Q: The target is a DUF6292 family protein from Pseudonocardiaceae, possibly only one domain of it. Target sequence: MDADTFDRGLRAYVTAVARALGVGEESTTVDSTVPASAYLALDGTPPAFPDRELALLWDERHGWAAAVETHSGEDLLVLGYLDPA
The binder is a 93-residue minibinder built from three helices. Starting design: SRREKYERFREEVEELIEEVSEIRERKIEEGELSEEEEAAYLAIDALAQTAMLLAFILLKGDLDDEEYEALDEFLEYFMNQFRRAVERFKALQ

Predicted complex (target, then binder):
């Protein structure tokens, strides 16, 4: 699969996931370089981290994971990986 | 049909994951699961998640033609990667 085709596929995938969760494309970030990854900012805060924003991360090697942004906003704290259905 | 294609992909993923999981369980019970085999299994698990979610989106999603085409090709790519990962895991046996 060429790089442009892969990039379009990954962007469509992340958009579809975002749509299912009720968030817009503006909350998504996609990096299709190797290893491919994506980031999806959510609007909520988890009960365990009430002052931090929730995010979903995807990468080609690990799939989707739940995370929170640190207070600095530069780092993420991974909470756990989502299992396949 | 489109529906039949993606349902078959999901069935294939489920069948192969079950097969690989049974092999992994036996190796764990025997104390013979290597670090290489564990890493290979984790890669299979991640690829299965992506393929299953892509198939679900293609079956249930409200997609325009461009989104459908992009996701269909993306799923084909991940199905191929998944099958290769399963073959590599079995070759380690």
């Amino acid at each position: 699969m060429d790089a442009d085709t892969f990039d379009r596929g990954l962007r469509a995938y992340v958009t579809a996931v975002a749509r299912a969760l009720g968030v817009g494309e503006e909350s998504t970030t996609v990096d299709s370089t190797v290893p491919a990854s994506a980031y999806l900012a959510l609007d909520g805060t988890p009960p365990a981290f009430p002052d931090r924003e929730l995010a979903l991360l995807w990468d080609e090697r690990h799939g989707w994971a739940a995370a929170v942004e640190t207070h600095s906003g530069e780092d993420l704290l991974v909470l756990g990986y989502l299992d396949p259905a | 049909s489109r529906r039949e294609k993606y349902e078959r992909f999901r069935e294939e993923v489920e069948e192969l994951i079950e097969e690989v999981s049974e092999i992994r369980e036996r190796k764990i019970e025997e104390g013979e699961l290597s670090e290489e085999e564990e890493a290979a299994y984790l890669a299979i698990d991640a690829l299965a998640q992506t393929a299953m979610l892509l198939a679900f989106i293609l079956l249930k999603g409200d997609l325009d033609d461009e989104e459908y085409e992009a996701l269909d090709e993306f799923l084909e790519y991940f199905m191929n990667q998944f099958r290769r990962a399963v073959e590599r895991f079995k070759a380690l046996q």
What does the binding site look like?

A: It is mostly a greasy helical surface centred on the target's Tyr13, with Phe6, Leu10, Ala12 and Ala16 nearby. Around it lie target Arg19, the strand residues Trp58, His62 and Trp64, and a loop ending in Pro84. Everything said here about structure or outcome is computed; none of it has been measured in a laboratory.

Q: How does the starting binder meet that surface?

A: Mainly through helices 2 and 3. In helix 2, binder Leu53, Leu54 and Ile57 lie against target Tyr13, while Gln49 reaches the strand and loop. In helix 3, binder Phe74 covers Phe6, Gly9, Leu10 and Tyr13, and Glu67 forms a salt bridge with target Arg19. This design is the first baseline.

Q: Take a candidate with Asp45 to Ile in helix 2 and Leu71 to Met in helix 3. Is binding to the target predicted to drop?

A: Yes, it is predicted to drop, so the baseline stays. Before the swaps, binder Asp45 touches target Pro84, and Leu71 sits against Ala12 and Tyr13. For the candidate, the model gives no placement reliable enough to read new contacts from. Both new side chains are greasy, so lost polarity could matter only at position 45, but the pair doesn't show which swap is costly.

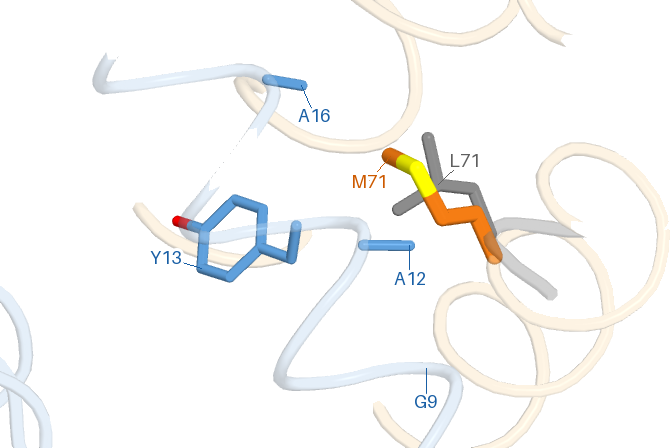
Close-up of binder Leu71 to Met, with the old side chain in gray, the new one in orange and target Gly9, Ala12, Tyr13 and Ala16 in blue. Throughout, dashed lines are the polar contacts of just the one model drawn; some don't hold up in repeat predictions, and the text doesn't count them.

Q: Next, Gln49 to Leu and Leu53 to Ile, both in helix 2. Does this pair render the binder less effective at binding the target?

A: Yes, less effective, by prediction, and neither swap is kept. In the baseline, the Gln49 side chain hydrogen-bonds to the backbone of target Trp64 and Leu82 and also touches Gly63 and Pro84. Leu53 rests on Tyr13. Leucine can't make Gln49's hydrogen bonds, whereas isoleucine stays as greasy as the leucine it replaces. The candidate's pose is too uncertain to say which change hurts.

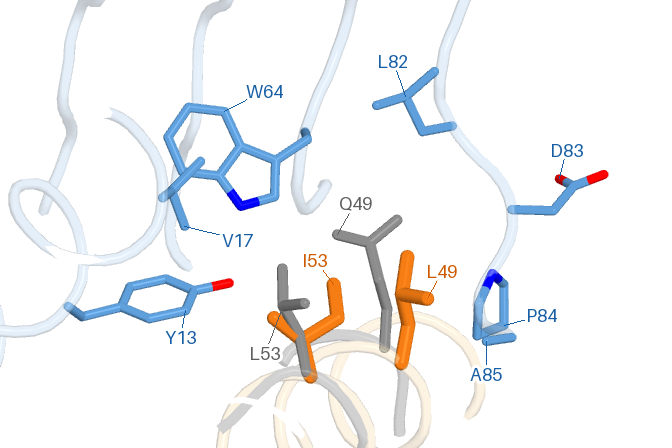
Close-up of binder Gln49 to Leu and Leu53 to Ile, laid onto the earlier design's pose, near target Tyr13, Val17, Trp64, Leu82, Asp83, Pro84 and Ala85.

Q: What is the net effect on predicted binding when the baseline is altered by Gln49 to Ser and Leu54 to Arg, again in helix 2?

A: A net loss in predicted binding, so the baseline is unchanged. Gln49 has the contacts just described, and Leu54 lies against target Tyr13. Serine is much shorter than glutamine, and arginine puts a positive charge where a greasy side chain had been. Either could plausibly weaken the fit, but the two swaps come together and the model offers no dependable pose to separate them.

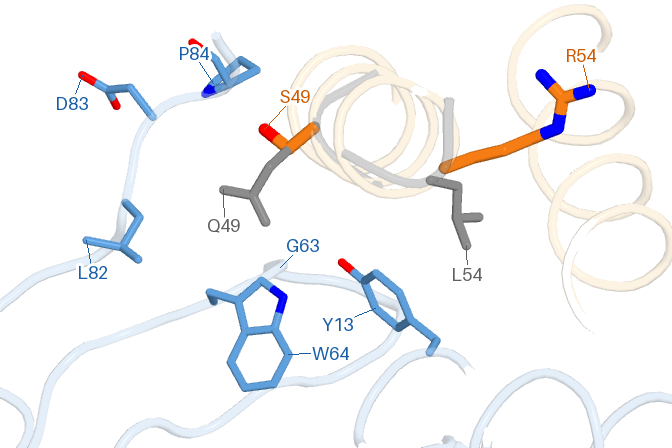
Close-up of binder Gln49 to Ser and Leu54 to Arg, laid onto the earlier design's pose, near target Tyr13, Gly63, Trp64, Leu82, Asp83 and Pro84.

Q: Now Ile17 to Tyr in helix 1, with Asp45 to Ser in helix 2. Statement: these swaps would impair recognition of the target. True?

A: Not true; recognition is predicted to improve, and both swaps are carried forward. Ile17 has no lasting contact with the target, but Tyr17 reaches Pro84. Asp45 used to touch that same proline, and Ser45 now only grazes it. Binder Gln49 also gains contact with target Trp64. A likely reason is that a large aromatic side chain suits the exposed proline, though the swaps aren't tested apart.

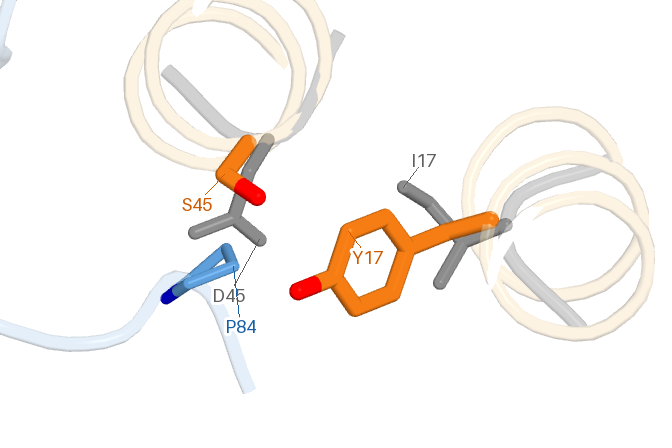
Close-up of binder Ile17 to Tyr and Asp45 to Ser, with target Pro84.

Q: On that new baseline, suppose the binder had Thr50 to Asp and Ile57 to Phe, both in helix 2. Would it be predicted to hold the target more firmly?

A: Yes, much more firmly, and both swaps join the baseline. Thr50 touches target Tyr13 and hydrogen-bonds to Trp58; Asp50 hydrogen-bonds to both and lies against both. Ile57 meets Tyr13 and Ala16, and Phe57 extends that contact to Val17 and Ala20. Gln49 loses its touch on Gly63. The larger greasy surface of phenylalanine and the added hydrogen bond both look helpful, but the pair can't divide the credit.

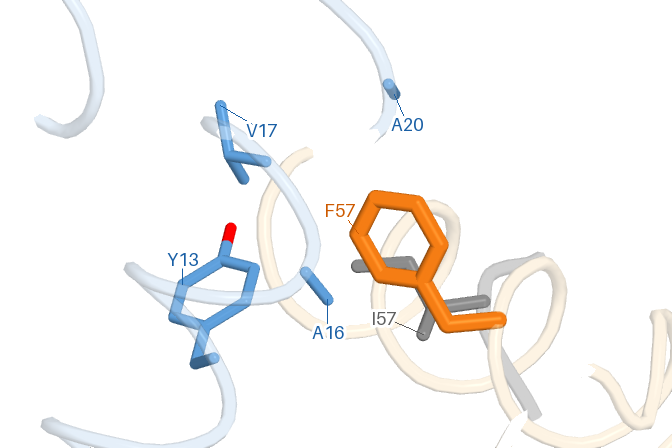
Close-up of binder Ile57 to Phe, with target Tyr13, Ala16, Val17 and Ala20.

Q: Assume Asp50 to Arg and Phe57 to Tyr were introduced at those same two positions. Is binding predicted to drop?

A: Yes, it is predicted to drop sharply, and the baseline keeps Asp50 and Phe57. Those residues supply the hydrogen bonds to target Tyr13 and Trp58 and the broad contact along Tyr13, Ala16, Val17 and Ala20. Arginine reverses the charge at position 50, while tyrosine keeps the ring at 57 but adds a polar hydroxyl. The charge reversal is the more drastic change and so the likelier culprit, but with no trustworthy pose that remains a guess.

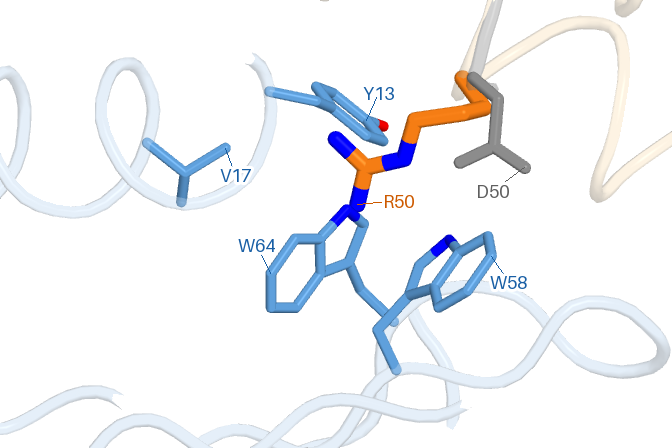
Close-up of binder Asp50 to Arg, laid onto the earlier design's pose, near target Tyr13, Val17, Trp58 and Trp64.

Q: Gln49 to Leu returns, this time alone. Does it render the binder less effective at binding the target?

A: No, the binder is predicted to be more effective, and Leu49 enters the baseline. Gln49 gives up its hydrogen bonds to the backbone of target Trp64 and Leu82. In exchange, Leu49 lies against Trp64, Leu82, Asp83 and Pro84. The inference is that greasy contact here more than repays the lost hydrogen bonds. The same swap was in a losing pair earlier, but with Leu53 to Ile and on a different background, so its benefit may depend on its surroundings.

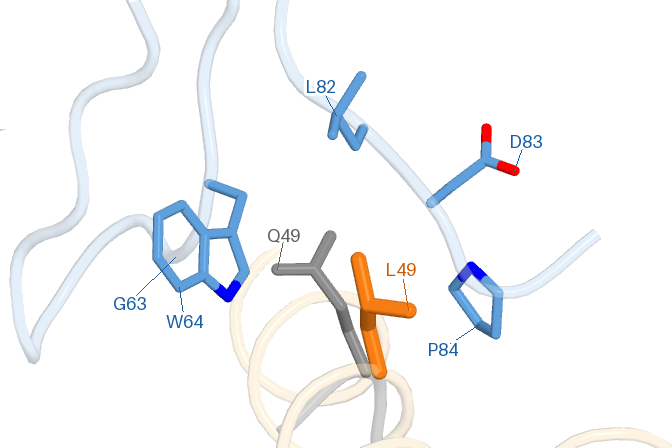
Close-up of binder Gln49 to Leu, with target Gly63, Trp64, Leu82, Asp83 and Pro84.

Q: Turning to helix 3, what is the net effect on predicted binding of Glu67 to Ala with Tyr77 to Arg?

A: A large net loss in predicted binding, so both original residues stay. Glu67 forms the salt bridge with target Arg19, which an uncharged alanine can't do. Tyr77 lies against Met1 and Phe6 and hydrogen-bonds to target Glu60; arginine has no aromatic ring to offer there. Either loss could matter, but the model can't place this candidate confidently, and the swaps aren't separated.

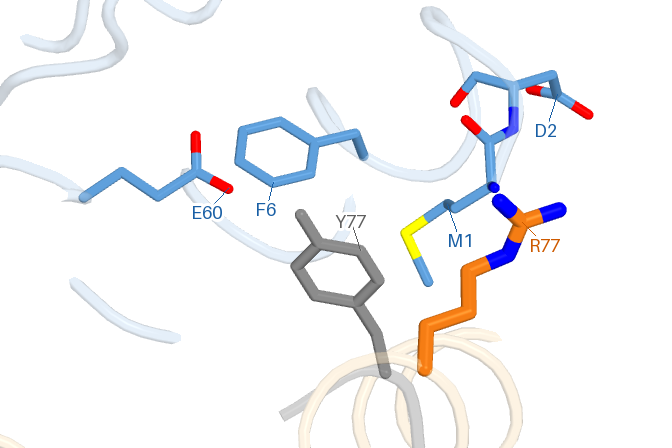
Close-up of binder Tyr77 to Arg, laid onto the earlier design's pose, near target Met1, Asp2, Phe6 and Glu60.

Q: Consider Ser21 to Ala in helix 1 and Met52 to Ile in helix 2. Statement: the pair would impair recognition of the target. True?

A: Not true; recognition is predicted to stay about level, and the baseline is retained. Neither Ser21 nor Ala21 has a steady contact with the target. Met52 has none either, and Ile52 merely brushes Pro84, while binder Ala48 loses its own contact with that proline. Such small changes at the edge of the site fit a level result.

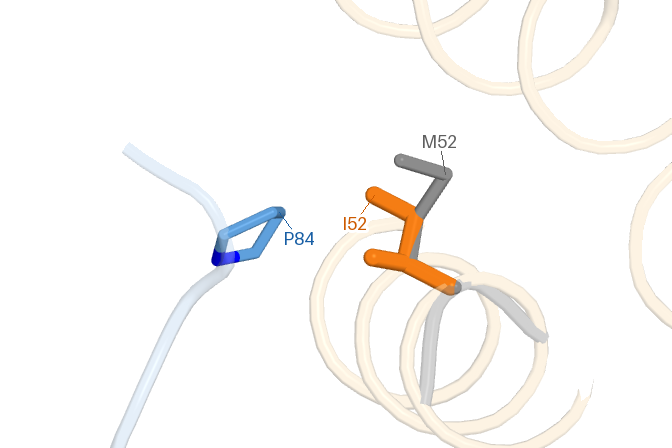
Close-up of binder Met52 to Ile, with target Pro84.

Q: Had the binder carried Glu18 to Ala in helix 1 and Glu35 to Pro in helix 2, would it be predicted to hold on more firmly?

A: No, about as firmly as before, so the baseline doesn't change. None of the four side chains, old or new, steadily meets the target. Removing two negative charges seems to matter little to binding when they sit away from the contact surface.

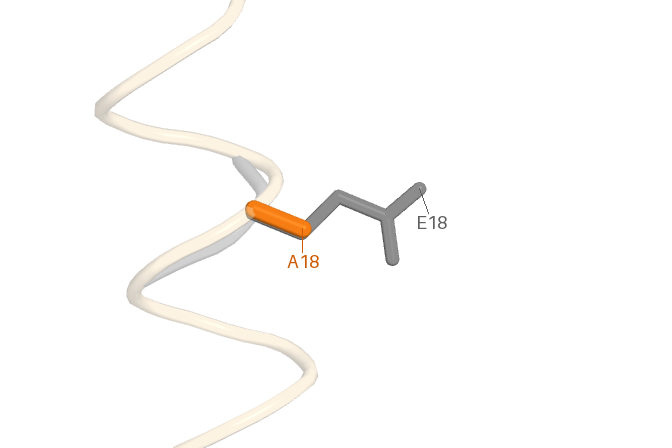
Close-up of binder Glu18 to Ala, with no target residue close enough to be drawn.

Q: Assume Ile44 to Val and Lys60 to Asn were introduced in helix 2. Is binding predicted to drop?

A: No, it is predicted to stay roughly level, and neither swap is adopted. Positions 44 and 60 have no steady target contact before or after. Binder Ala46 loses its touch on target His62, apparently at little cost. Valine is only slightly smaller than isoleucine, and the lysine's charge isn't engaged with the target.

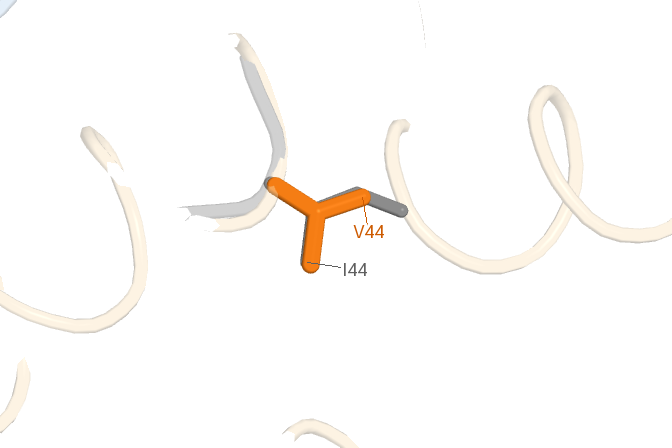
Close-up of binder Ile44 to Val, with no target residue close enough to be drawn.

Q: Does Ser21 to Ala, now paired with Gly61 to Met in the loop after helix 2, render the binder less effective?

A: No; it is predicted to be about equally effective, and the baseline stands. Position 21 again does nothing at the interface. Gly61 touches nothing on the target, whereas Met61 lies against Ala16 and Arg19. Meanwhile, Leu49 loses its contact with target Asp83. The new greasy contact may simply be too minor, or too evenly offset, to register.

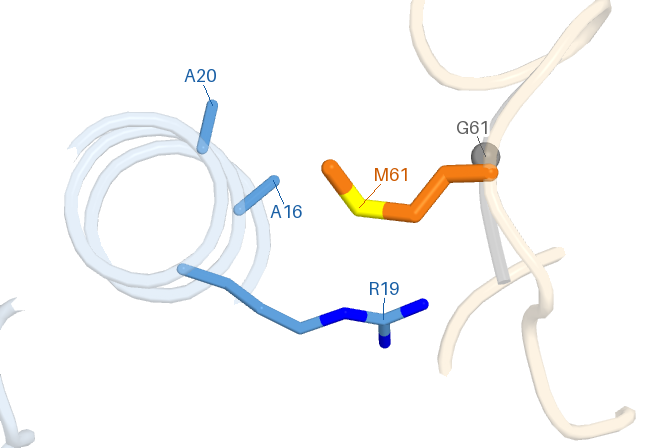
Close-up of binder Gly61 to Met in the paired candidate, with target Ala16, Arg19 and Ala20.

Q: And Gly61 to Met by itself? What is the net effect on predicted binding?

A: No clear net effect, so Gly61 remains in the baseline. Met61 makes the same contacts with target Ala16 and Arg19, but this time binder Phe57 loses its touch on Ala20. Tested alone, the methionine still brings no predicted benefit, which suggests that extra contact at this spot isn't worth much by itself.

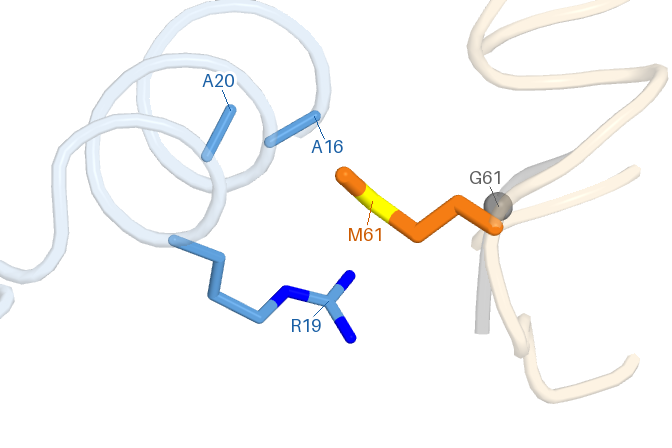
Close-up of binder Gly61 to Met as a single swap, with target Ala16, Arg19 and Ala20.

Q: Phe56 to Gly in helix 2 removes a whole aromatic side chain. Statement: it would impair recognition of the target. True?

A: Not true, by prediction; recognition holds about steady, and Phe56 is kept. Neither Phe56 nor Gly56 steadily contacts the target, though neighbouring Phe57 loses its touch on Ala20. The lack of direct contact fits the result. It doesn't show that the binder's own fold would tolerate the loss, since glycine is flexible and tends to weaken helices.

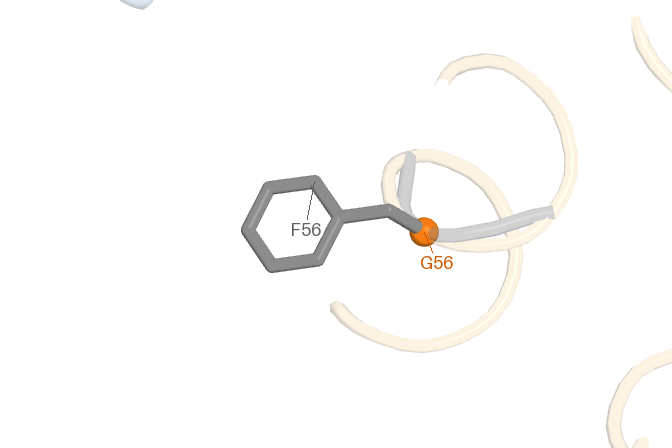
Close-up of binder Phe56 to Gly, with no target residue close enough to be drawn.

Q: Suppose helix 1 had Leu16 to Thr and Ile28 to Val. Would the binder be predicted to hold the target more firmly?

A: No, about as firmly as before, and the baseline stays put. Neither position has a steady target contact with either side chain. Ala48 loses its contact with target Pro84, with no clear effect on the outcome. Polarity and size appear to matter less to recognition where a side chain doesn't face the target.

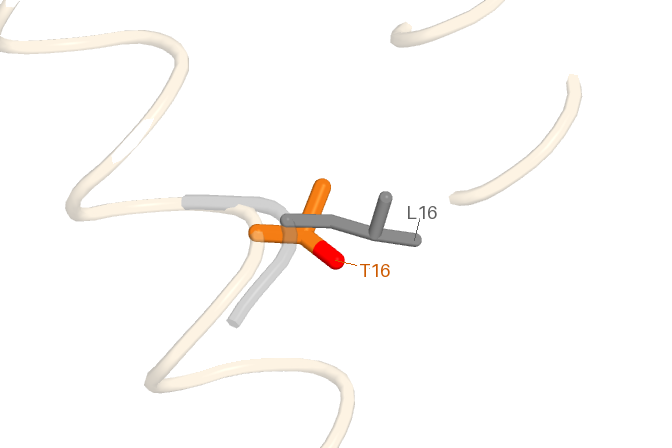
Close-up of binder Leu16 to Thr, with no target residue close enough to be drawn.

Q: Assume Glu73 to Asp were introduced in helix 3. Is binding predicted to drop?

A: No, it is predicted to stay about level, so Glu73 remains. Glutamate and the shorter aspartate both rest against target Thr5. Keeping the charge and the contact probably explains why so little changes.

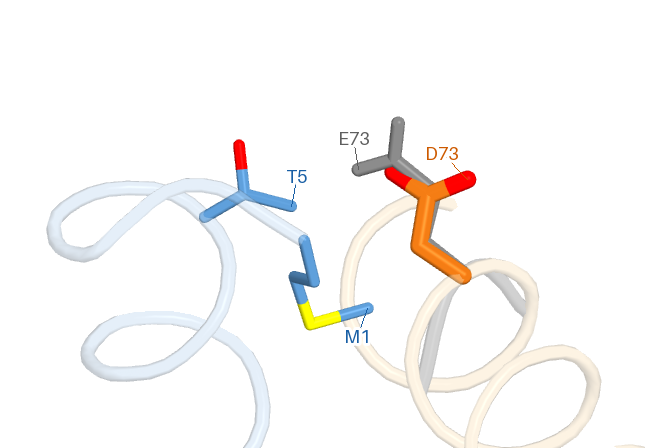
Close-up of binder Glu73 to Asp, with target Met1 and Thr5.

Q: Does Asn80 to Glu, further along helix 3, render the binder less effective?

A: No; it is predicted to be about equally effective, and the baseline is kept. Position 80 has no steady contact with the target as asparagine or as glutamate. The added negative charge seems to find nothing there to attract or repel strongly.

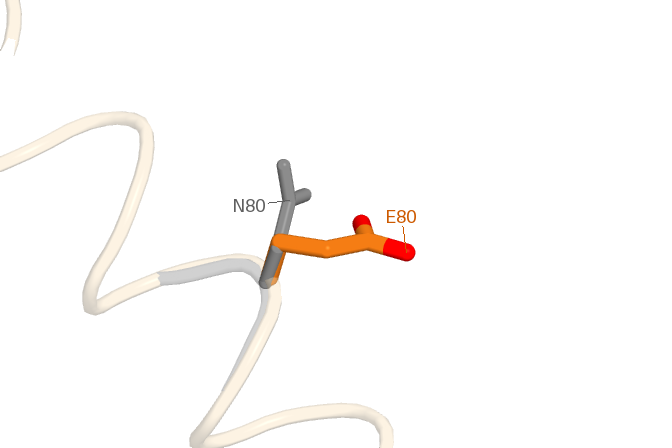
Close-up of binder Asn80 to Glu, with no target residue close enough to be drawn.

Q: What is the net effect on predicted binding of Leu71 to Met together with Tyr77 to Met, both in helix 3?

A: A large net loss in predicted binding, so Leu71 and Tyr77 stay. Met71 still lies against target Ala12 and Tyr13. Met77 keeps Phe6 but loses Met1 and the hydrogen bond to Glu60. Elsewhere, Ala46 loses His62, Ala48 loses Pro84 and Leu49 loses Trp64. The missing aromatic ring at position 77 is the likelier cause, since position 71 holds its contacts, but no candidate tests either swap alone.

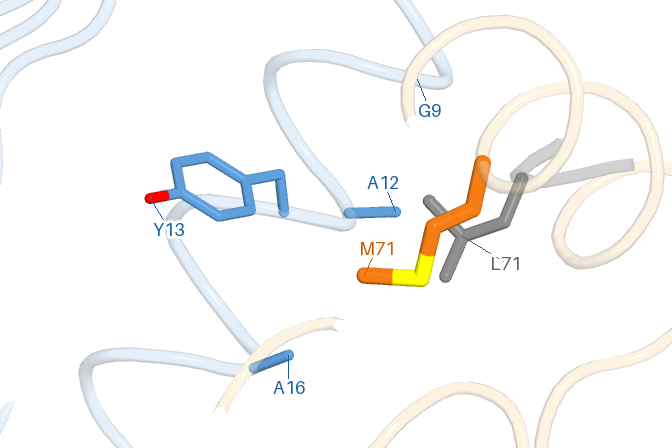
Close-up of binder Leu71 to Met, with target Gly9, Ala12, Tyr13 and Ala16.

Q: Which design is best overall?

A: It is the baseline with Tyr17, Ser45, Leu49, Asp50 and Phe57, predicted to bind far better than the starting design. Final sequence: SRREKYERFREEVEELYEEVSEIRERKIEEGELSEEEEAAYLAISALALDAMLLAFFLLKGDLDDEEYEALDEFLEYFMNQFRRAVERFKALQ

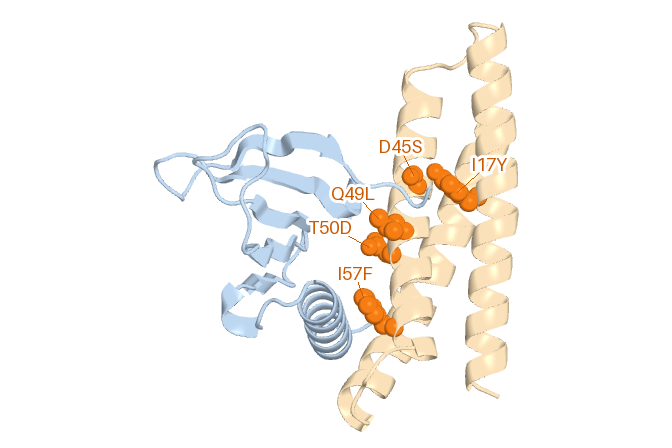
The whole final complex, with the target in pale blue, the binder in pale orange and the side chains that differ from the start as orange spheres.

Q: So what does this target want from a binder?

A: The predictions favor a greasy, partly aromatic face on helices 2 and 3, built around target Tyr13. Binder Leu53, Leu54, Phe57, Leu71 and Phe74 all meet that tyrosine. Phenylalanine at 57 looks well suited, though it arrived together with Asp50. At position 50, a small acidic side chain that hydrogen-bonds to Tyr13 and Trp58 is favored, and arginine is best avoided, with the caution that it was tried only alongside a swap at 57.

Near Trp64 and Pro84, leucine at 49 has the clearest support, because it improves the prediction as a single swap on the later background. Tyrosine at 17 is a promising partner for Pro84, but its effect was never separated from that of Ser45.

At the other end, it seems wise to keep Glu67 for target Arg19, and Tyr77 for Met1, Phe6 and Glu60. Both swaps tried at 77 came in pairs that fell sharply, and both removed the ring. Arginine at 54 and changes at 53 or 71 also sat in losing pairs, so they carry risk without proven blame. Positions that don't face the target, such as 18, 21, 44 and 80, offer little predicted gain, and neither does filling the loop at 61.